Q: The target is an HPF/RaiA family ribosome-associated protein from a Planctomycetota bacterium, possibly a single domain of it: MHIQFNTDSSIEGRDTLFASFRPDIEKTLERFSEHLTRLEIHVSDVNGDKKADDDVHCTLEARREGKKPNVVTNQAANPRQAVLGAVDKLKRSLESDLGRERDKARR

The starting binder is a nanobody, numbered sequentially rather than by an antibody scheme: DVQLVESGGGLVNPGGSLRLSCAASGRTSSIQLTGWFRQAPGKEREFVVAIIRTIIFKDAVSLEGRFTISRDNAKNTVYLQINSLRPEDTAVYYCASIGGDVSGYYDDEDEYDYWGQGTLVTVSS

The predicted pose of the binder on its target:
């Protein structure tokens, strides 16, 4: 699974930030690693002003071979909360998708 | 509640261009994703393109680079620029939005909370 992490110019310390929560992302998605080919993470400040009430927005795009991309959004007070909350939502979406695919195959 | 109103449809010659508008009103701060769908006569409604902030989601096969989506935050309006119009582009074009967190597939119409009434685009043959 390839993970691409992107931030806008309002988010400082991109490489250090990603390193701090990459292990948690990989652990949370470990059982899906055979299905996921790519995970794109976009983090931005909703207001674009670091002095305003910071609302950090995360968009995840997850690609599986032969499937349409799955998209998840999450908003939180800081980048870590925004990203890890989005990853948890992706996990739940993938569990639902794989459950439906299994049910369809058992017809 | 959120209301979406499409405009900009009409009759055009092949090779022409149109810009459709999707104006949002009401609780617009809750909108996370806006997308465009279209329904040609006798066909199922199909996804065209969507936008979250500056990130554009499109079906590469169906778009061929002729459809461009953009957003004007000051006007709470999303635009769909359609270039090089063809007779097969004749359809009712709908804008739709998701009013909470997005989790799923942006091309699934069941994921969308709010829908406009549609605007008719007719490309003469």
């Amino acid at each position: 699974m390839h993970i691409q992490f992107n931030t806008d110019s309002s988010i400082e310390g991109r490489d250090t930030l990603f390193a701090s929560f990459r292990p948690d992302i990989e652990k949370t998605l470990e059982r899906f690693s055979e299905h996921l080919t790519r995970l794109e993470i976009h983090v931005s400040d909703v207001n674009g002003d670091k002095k305003a009430d910071d609302d950090v927005h995360c968009t995840l795009e997850a690609r599986r071979e032969g499937k349409k991309p799955n998209v998840v959004t999450n908003q939180a007070a800081n980048p870590r909360q925004a990203v890890l909350g989005a990853v948890d939502k992706l996990k739940r979406s993938l569990e639902s998708d794989l459950g439906r695919e299994r049910d369809k195959a058992r017809r | 509640d959120v209301q979406l109103v499409e405009s900009g449809g009409g009759l055009v010659n092949p090779g022409g261009s149109l810009r459709l508008s999707c104006a949002a009103s009401g609780r617009t701060s809750s909108i996370q994703l806006t997308g465009w769908f279209r329904q040609a006569p006798g066909k199922e409604r199909e996804f065209v393109v969507a936008i979250i902030r500056t990130i554009i989601f499109k079906d590469a096969v169906s778009l061929e680079g002729r459809f461009t989506i953009s957003r004007d935050n000051a006007k709470n309006t999303v635009y769909l620029q359609i270039n090089s119009l063809r007779p097969e582009d004749t359809a009712v074009y709908y804008c739709a939005s998701i009013g909470g967190d997005v989790s799923g597939y942006y091309d699934d119409e069941d994921e969308y909370d709010y829908w406009g009434q549609g605007t008719l685009v007719t490309v003469s043959s």

Where do they meet?

A: The site covers target strand residues between H42 and Q75, plus K89, S93 and D97 on a helix. The binder's CDR1 and CDR2 lie against the strands, while its CDR3 pairs backbone to backbone with target V71 and T73 and reaches the helix. Every structure and outcome here is computed, with nothing measured experimentally.

Q: Each mutant is built on, and compared with, the best design so far, the incumbent. What does K58R do in the binder's CDR2?

A: It is predicted to be neutral, so the incumbent stays. Neither lysine nor arginine makes a lasting contact with the target, and the charge is conserved.

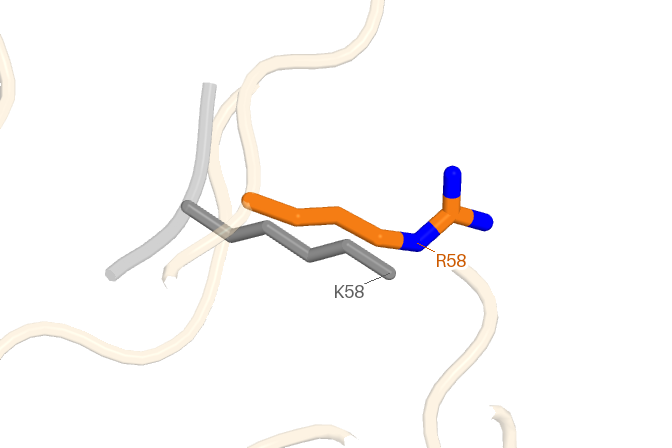
K58R has no target residue near enough to draw; close-ups show old side chains in gray, new ones in orange and target residues in blue. Each close-up shows one of several predicted models, with close polar atoms joined by dashes; the text counts only contacts that most of the models share.

Q: And R53K, in the same loop?

A: Computed binding is about level, and the mutation is not kept. The arginine hydrogen-bonds to target S44 and rests against target H57, whereas lysine only grazes target V46. Those arginine contacts apparently contribute little overall.

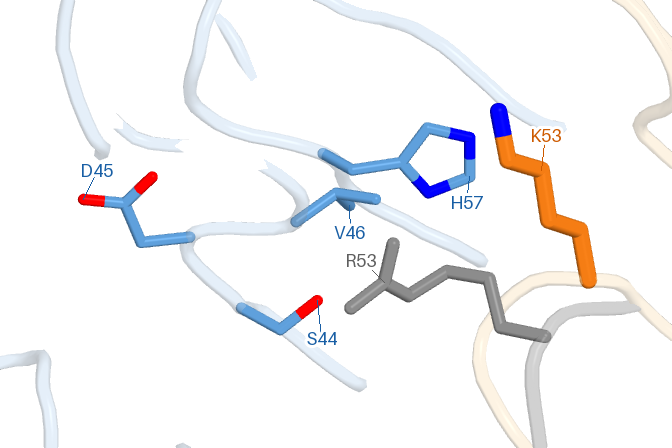
R53K beside target S44, V46 and H57.

Q: What about V102M, G104D and D107N in CDR3?

A: This mutant is predicted to bind worse. In the incumbent, V102 and G104 bond to the backbone of target T73 and V71, and D107 forms a salt bridge with target K68. The mutant has no reliable placement. Bulkier residues may disturb the backbone pairing, but the lost charge could also matter.

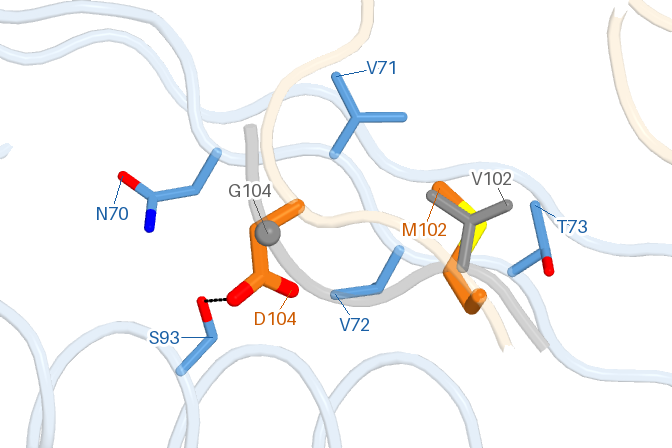
V102M and G104D with target N70, V71, V72, T73 and S93.

Q: Suppose K58R is combined with S103T and D107E.

A: Computed binding goes up sharply, and this becomes the incumbent. R58 stays clear of the target. T103, like the serine, lightly touches target V71, V72, K89 and S93, and now N70 too. E107 gives up the salt bridge and only skims target K68 and P69, while the binder's G104 gains a backbone hydrogen bond to target N70.

Since K58R alone is neutral, the CDR3 mutations are the likelier cause. Threonine favors an extended backbone and might steady the pairing, but these modest contact changes don't explain so large a gain.

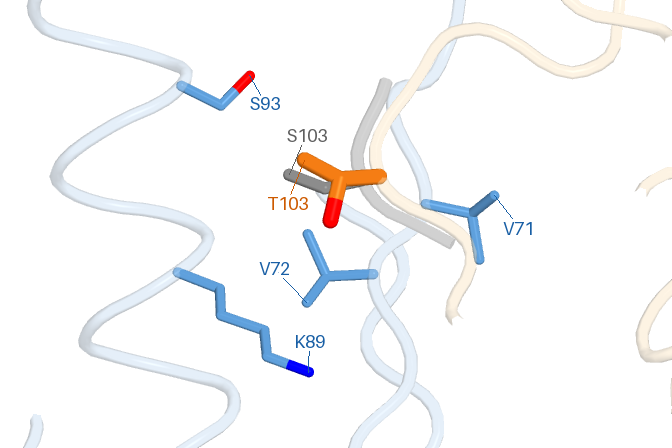
S103T among target V71, V72, K89 and S93.

Q: How do R53I, F57R and Y105W fare?

A: They are predicted to be strongly deleterious, leaving the docking uncertain. Isoleucine cannot make R53's hydrogen bond to target S44, and arginine replaces the F57 ring lying against target E61 and V71. Tryptophan enlarges Y105, which contacts target K68, P69 and N70 and hydrogen-bonds to D97. No single mutation can be blamed.

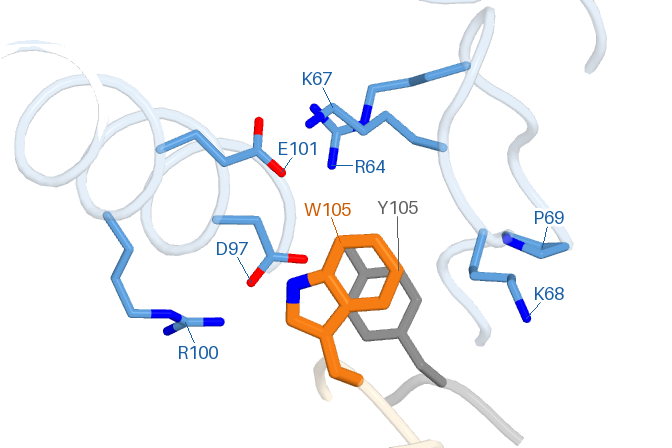
Y105W near target R64, K68, P69 and D97.

Q: What happens with D101R, G104R and Y106S?

A: Computed binding goes down steeply, and no dependable complex emerges. D101R turns the salt-bridge partner of target K89 into a like charge. G104R adds a long side chain where the backbone bonds to target N70 and V71. Y106S removes a ring that covers target E61, P69 and V71 and hydrogen-bonds to E61. Any of these could be costly.

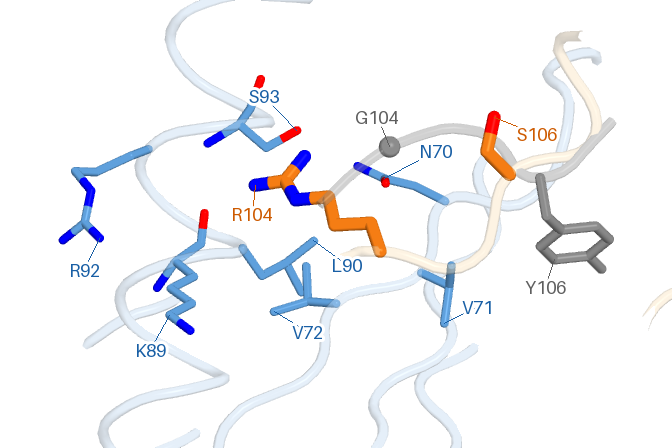
G104R and Y106S, overlaid on the earlier design's pose, with target N70, V71, K89 and S93.

Q: And V102I with the reversions T103S and E107D?

A: The mutant is less likely to bind, by the model. I102 keeps the hydrogen bonds to target T73 but loses valine's contact with target V71. S103 no longer brushes target N70 or K89, and the binder's Y105 stops resting against target D97. D107 regains its salt bridge with target K68, so that bridge evidently does not ensure a better design.

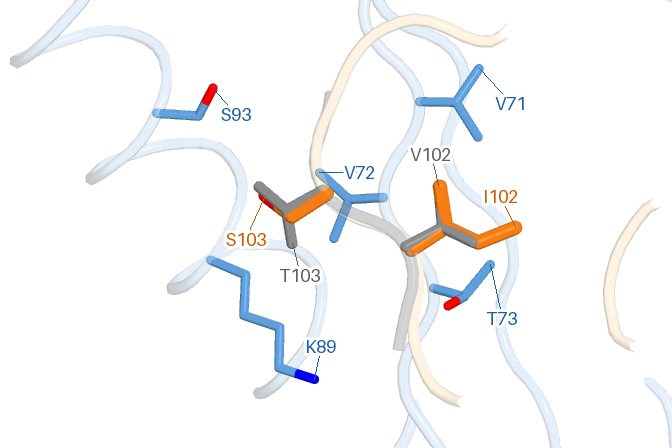
V102I and T103S beside target V71, V72, T73, K89 and S93.

Q: What if F57V is paired with Y106S?

A: The pair is predicted to impair binding severely, and the nanobody finds no trustworthy position. Both original rings lie against target E61 and V71. Smaller side chains probably leave that patch uncovered, and serine is likely too short for tyrosine's hydrogen bond to target E61.

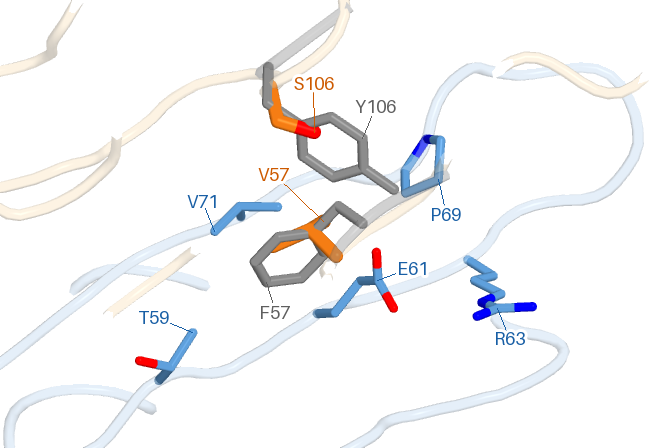
F57V and Y106S facing target T59, E61, P69 and V71.

Q: How about F57V with G104A and Y105T?

A: This mutant is predicted to bind far worse, with its placement unresolved. Valine shrinks the ring over target E61 and V71, and threonine shrinks the one spanning target K68 to D97. Alanine adds only a methyl, but at a position backbone-bonded to target N70 and V71, where room may be scarce. Their effects can't be separated.

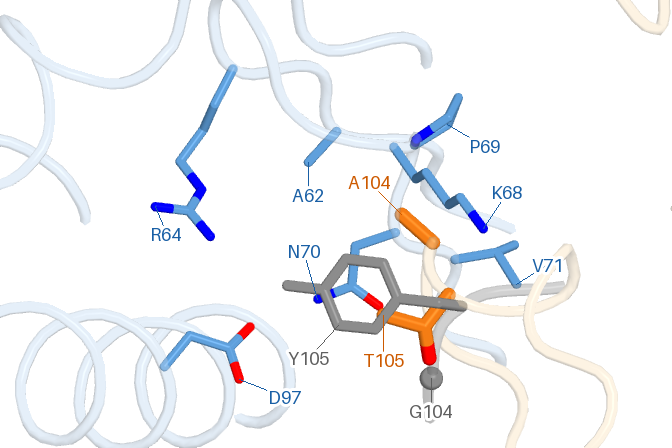
G104A and Y105T, superposed on the earlier design's pose, near target K68, P69, N70, V71 and D97.

Q: What do R53L and Y106T do?

A: Computed binding drops a long way, and the model cannot settle on a complex. Leucine offers target S44 no hydrogen bond, and threonine lacks tyrosine's reach across target E61, P69 and V71. R53K sheds the S44 bond harmlessly, which points toward Y106T, although leucine may be unwelcome at a polar site.

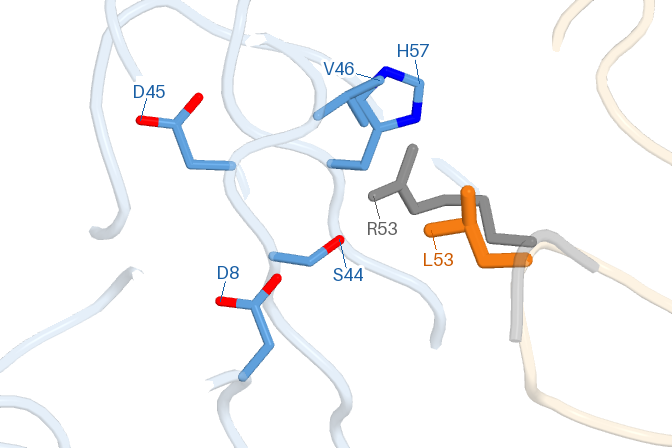
R53L with target S44, D45, V46 and H57.

Q: And I55E, Y106F and D108G?

A: Together they are predicted to be highly deleterious, with no credible docking. I55E puts a charge where isoleucine nestles against target H42 and T59. Y106F keeps the ring but drops the hydroxyl that can bond to target E61. D108 has no stable target contact, though glycine could loosen CDR3. The hydroxyl may matter, but this mutant doesn't isolate it.

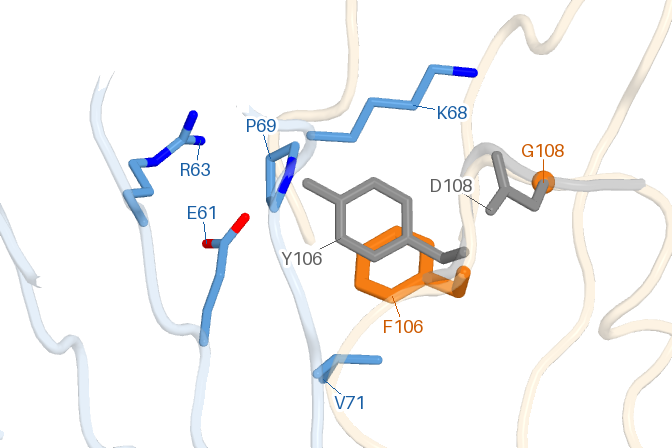
Y106F and D108G, laid over the earlier design's pose, with target E61, K68, P69 and V71.

Q: What comes of R53E with Y105Q?

A: They are predicted to improve binding, and both enter the incumbent. E53 still lies against target H57 and now hydrogen-bonds to it instead of target S44. Q105 keeps only the contact with target K68, giving up P69, N70 and D97. Elsewhere in the binder, Q32 gains a hydrogen bond to target T73, and G104 loses its bond to target N70.

Glutamate is a plausible partner for histidine, though either mutation could drive the gain. The tyrosine's broad contacts appear dispensable here.

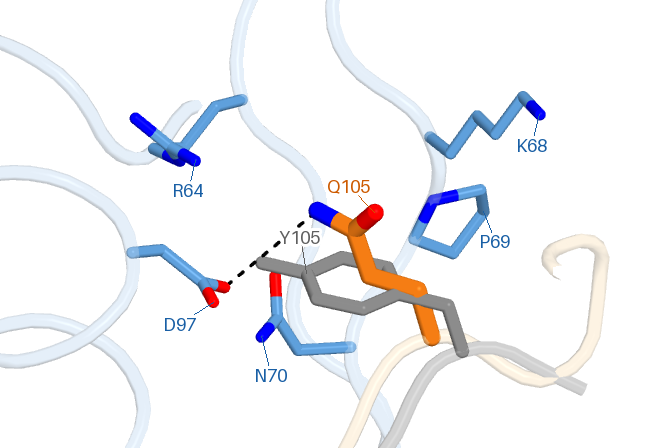
Y105Q near target R64, K68, P69, N70 and D97.

Q: How do I52L and I55V compare, both in CDR2?

A: Computed binding goes down. L52 touches target T73 as isoleucine does, but the shorter V55 keeps only target H42 and loses T59. The binder's Q32 also loses its hydrogen bond to target T73. The fit here seems sensitive even to conservative changes.

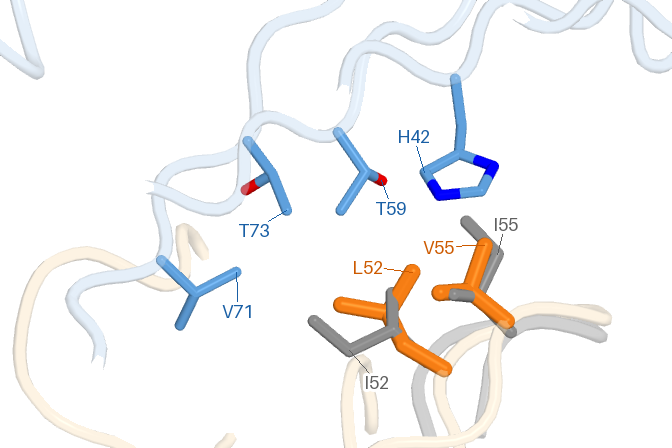
I52L and I55V against target H42, T59, V71 and T73.

Q: What about I52Y and G104L?

A: The mutant is far less likely to bind, by the model, and its position is uncertain. Tyrosine could crowd target T73, where I52 sits, and leucine could obstruct G104's backbone bond to target V71. Every mutant replacing this glycine has fared worse, suggesting a tight space, though each carries other mutations.

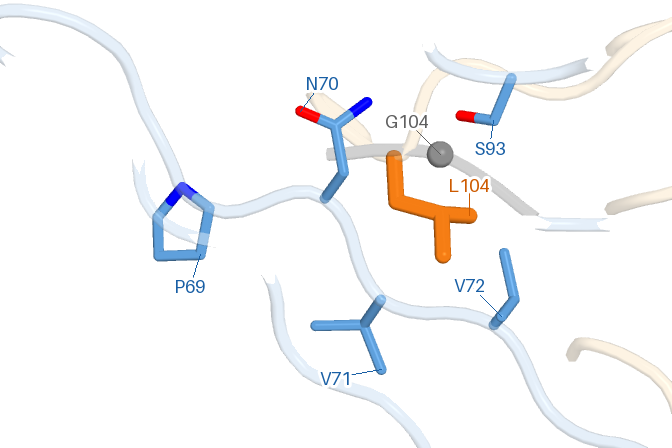
G104L with target P69, N70, V71, V72 and S93.

Q: And Q32M in CDR1, with I52M and T103V?

A: This mutant is predicted to bind much worse. M32 loses glutamine's hydrogen bond to target T73 and merely grazes target Q75. M52 touches target T59 as well as T73, V103 keeps threonine's light contacts, and the binder's V102 gains contact with target V71. The added nonpolar contact apparently fails to compensate, perhaps for the missing hydrogen bond.

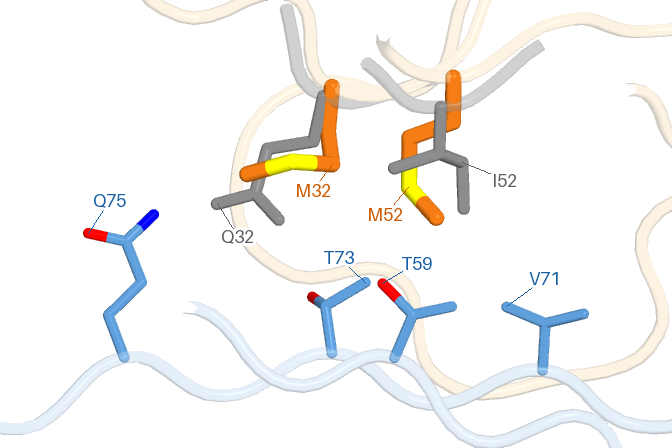
Q32M and I52M beside target T59, V71, T73 and Q75.

Q: What does T103V do by itself?

A: It is predicted to be neutral and is not adopted. Valine has threonine's branched shape and brushes the same target V71, V72, K89 and S93, so the hydroxyl seems unnecessary. That points to Q32M, I52M or both as the cause of the previous loss.

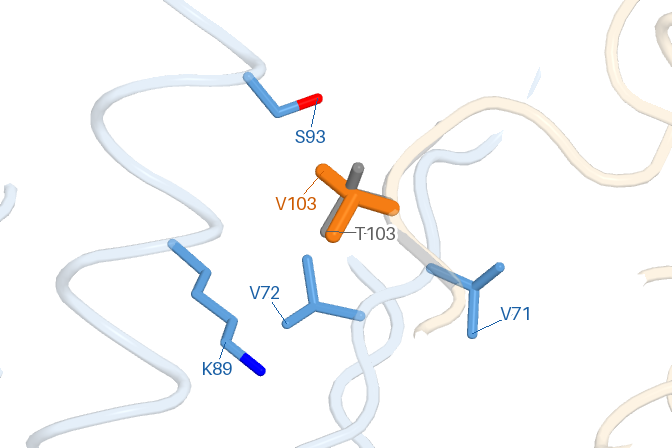
T103V among target V71, V72, K89 and S93.

Q: And E111L, further along CDR3?

A: It is predicted to be beneficial and joins the incumbent. Neither side chain makes a persistent target contact, yet the binder's E53 gains a hydrogen bond to target S44. The effect is presumably indirect, perhaps through loop shape or charge, and the contacts don't show how.

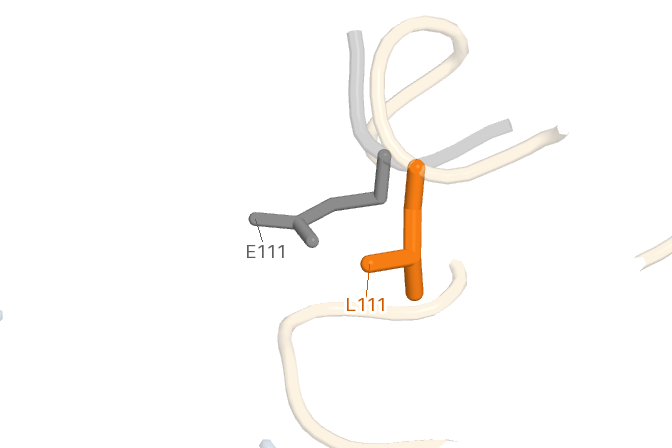
E111L, with no target residue close enough to draw.

Q: Which design is best overall?

A: The one carrying R53E, K58R, S103T, Y105Q, D107E and E111L, which is predicted to bind far better than the start, with a confidently modelled interface: DVQLVESGGGLVNPGGSLRLSCAASGRTSSIQLTGWFRQAPGKEREFVVAIIETIIFRDAVSLEGRFTISRDNAKNTVYLQINSLRPEDTAVYYCASIGGDVTGQYEDEDLYDYWGQGTLVTVSS

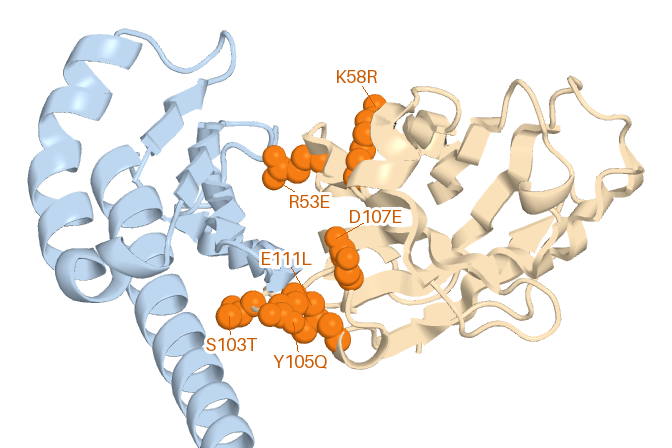
The final complex, with the target in pale blue, the binder in pale orange and side chains that differ from the start as orange spheres.

Q: So what does this target want from a binder?

A: The predictions favor a CDR3 that pairs with the target's strand, using V102 against target T73, a branched threonine or valine at 103, and G104 against target V71. They favor the binder's aromatic F57 and Y106 over target E61 and V71, and its I52 and I55 against target T73, H42 and T59.

Around that core, the favored design uses polar side chains: Q32 bonds to target T73, E53 to target S44 and H57, and D101 pairs with target K89. Glutamine at 105, glutamate at 107 and leucine at 111 also belong to it, while neither a ring at 105 nor a salt bridge to target K68 appears necessary.

The predictions disfavor adding a side chain at binder position 104, shrinking the rings at 57 and 106, replacing the isoleucines at 52 and 55, and making 32 or 53 nonpolar. Those warnings all come from combined mutations, so each is tentative for any single position.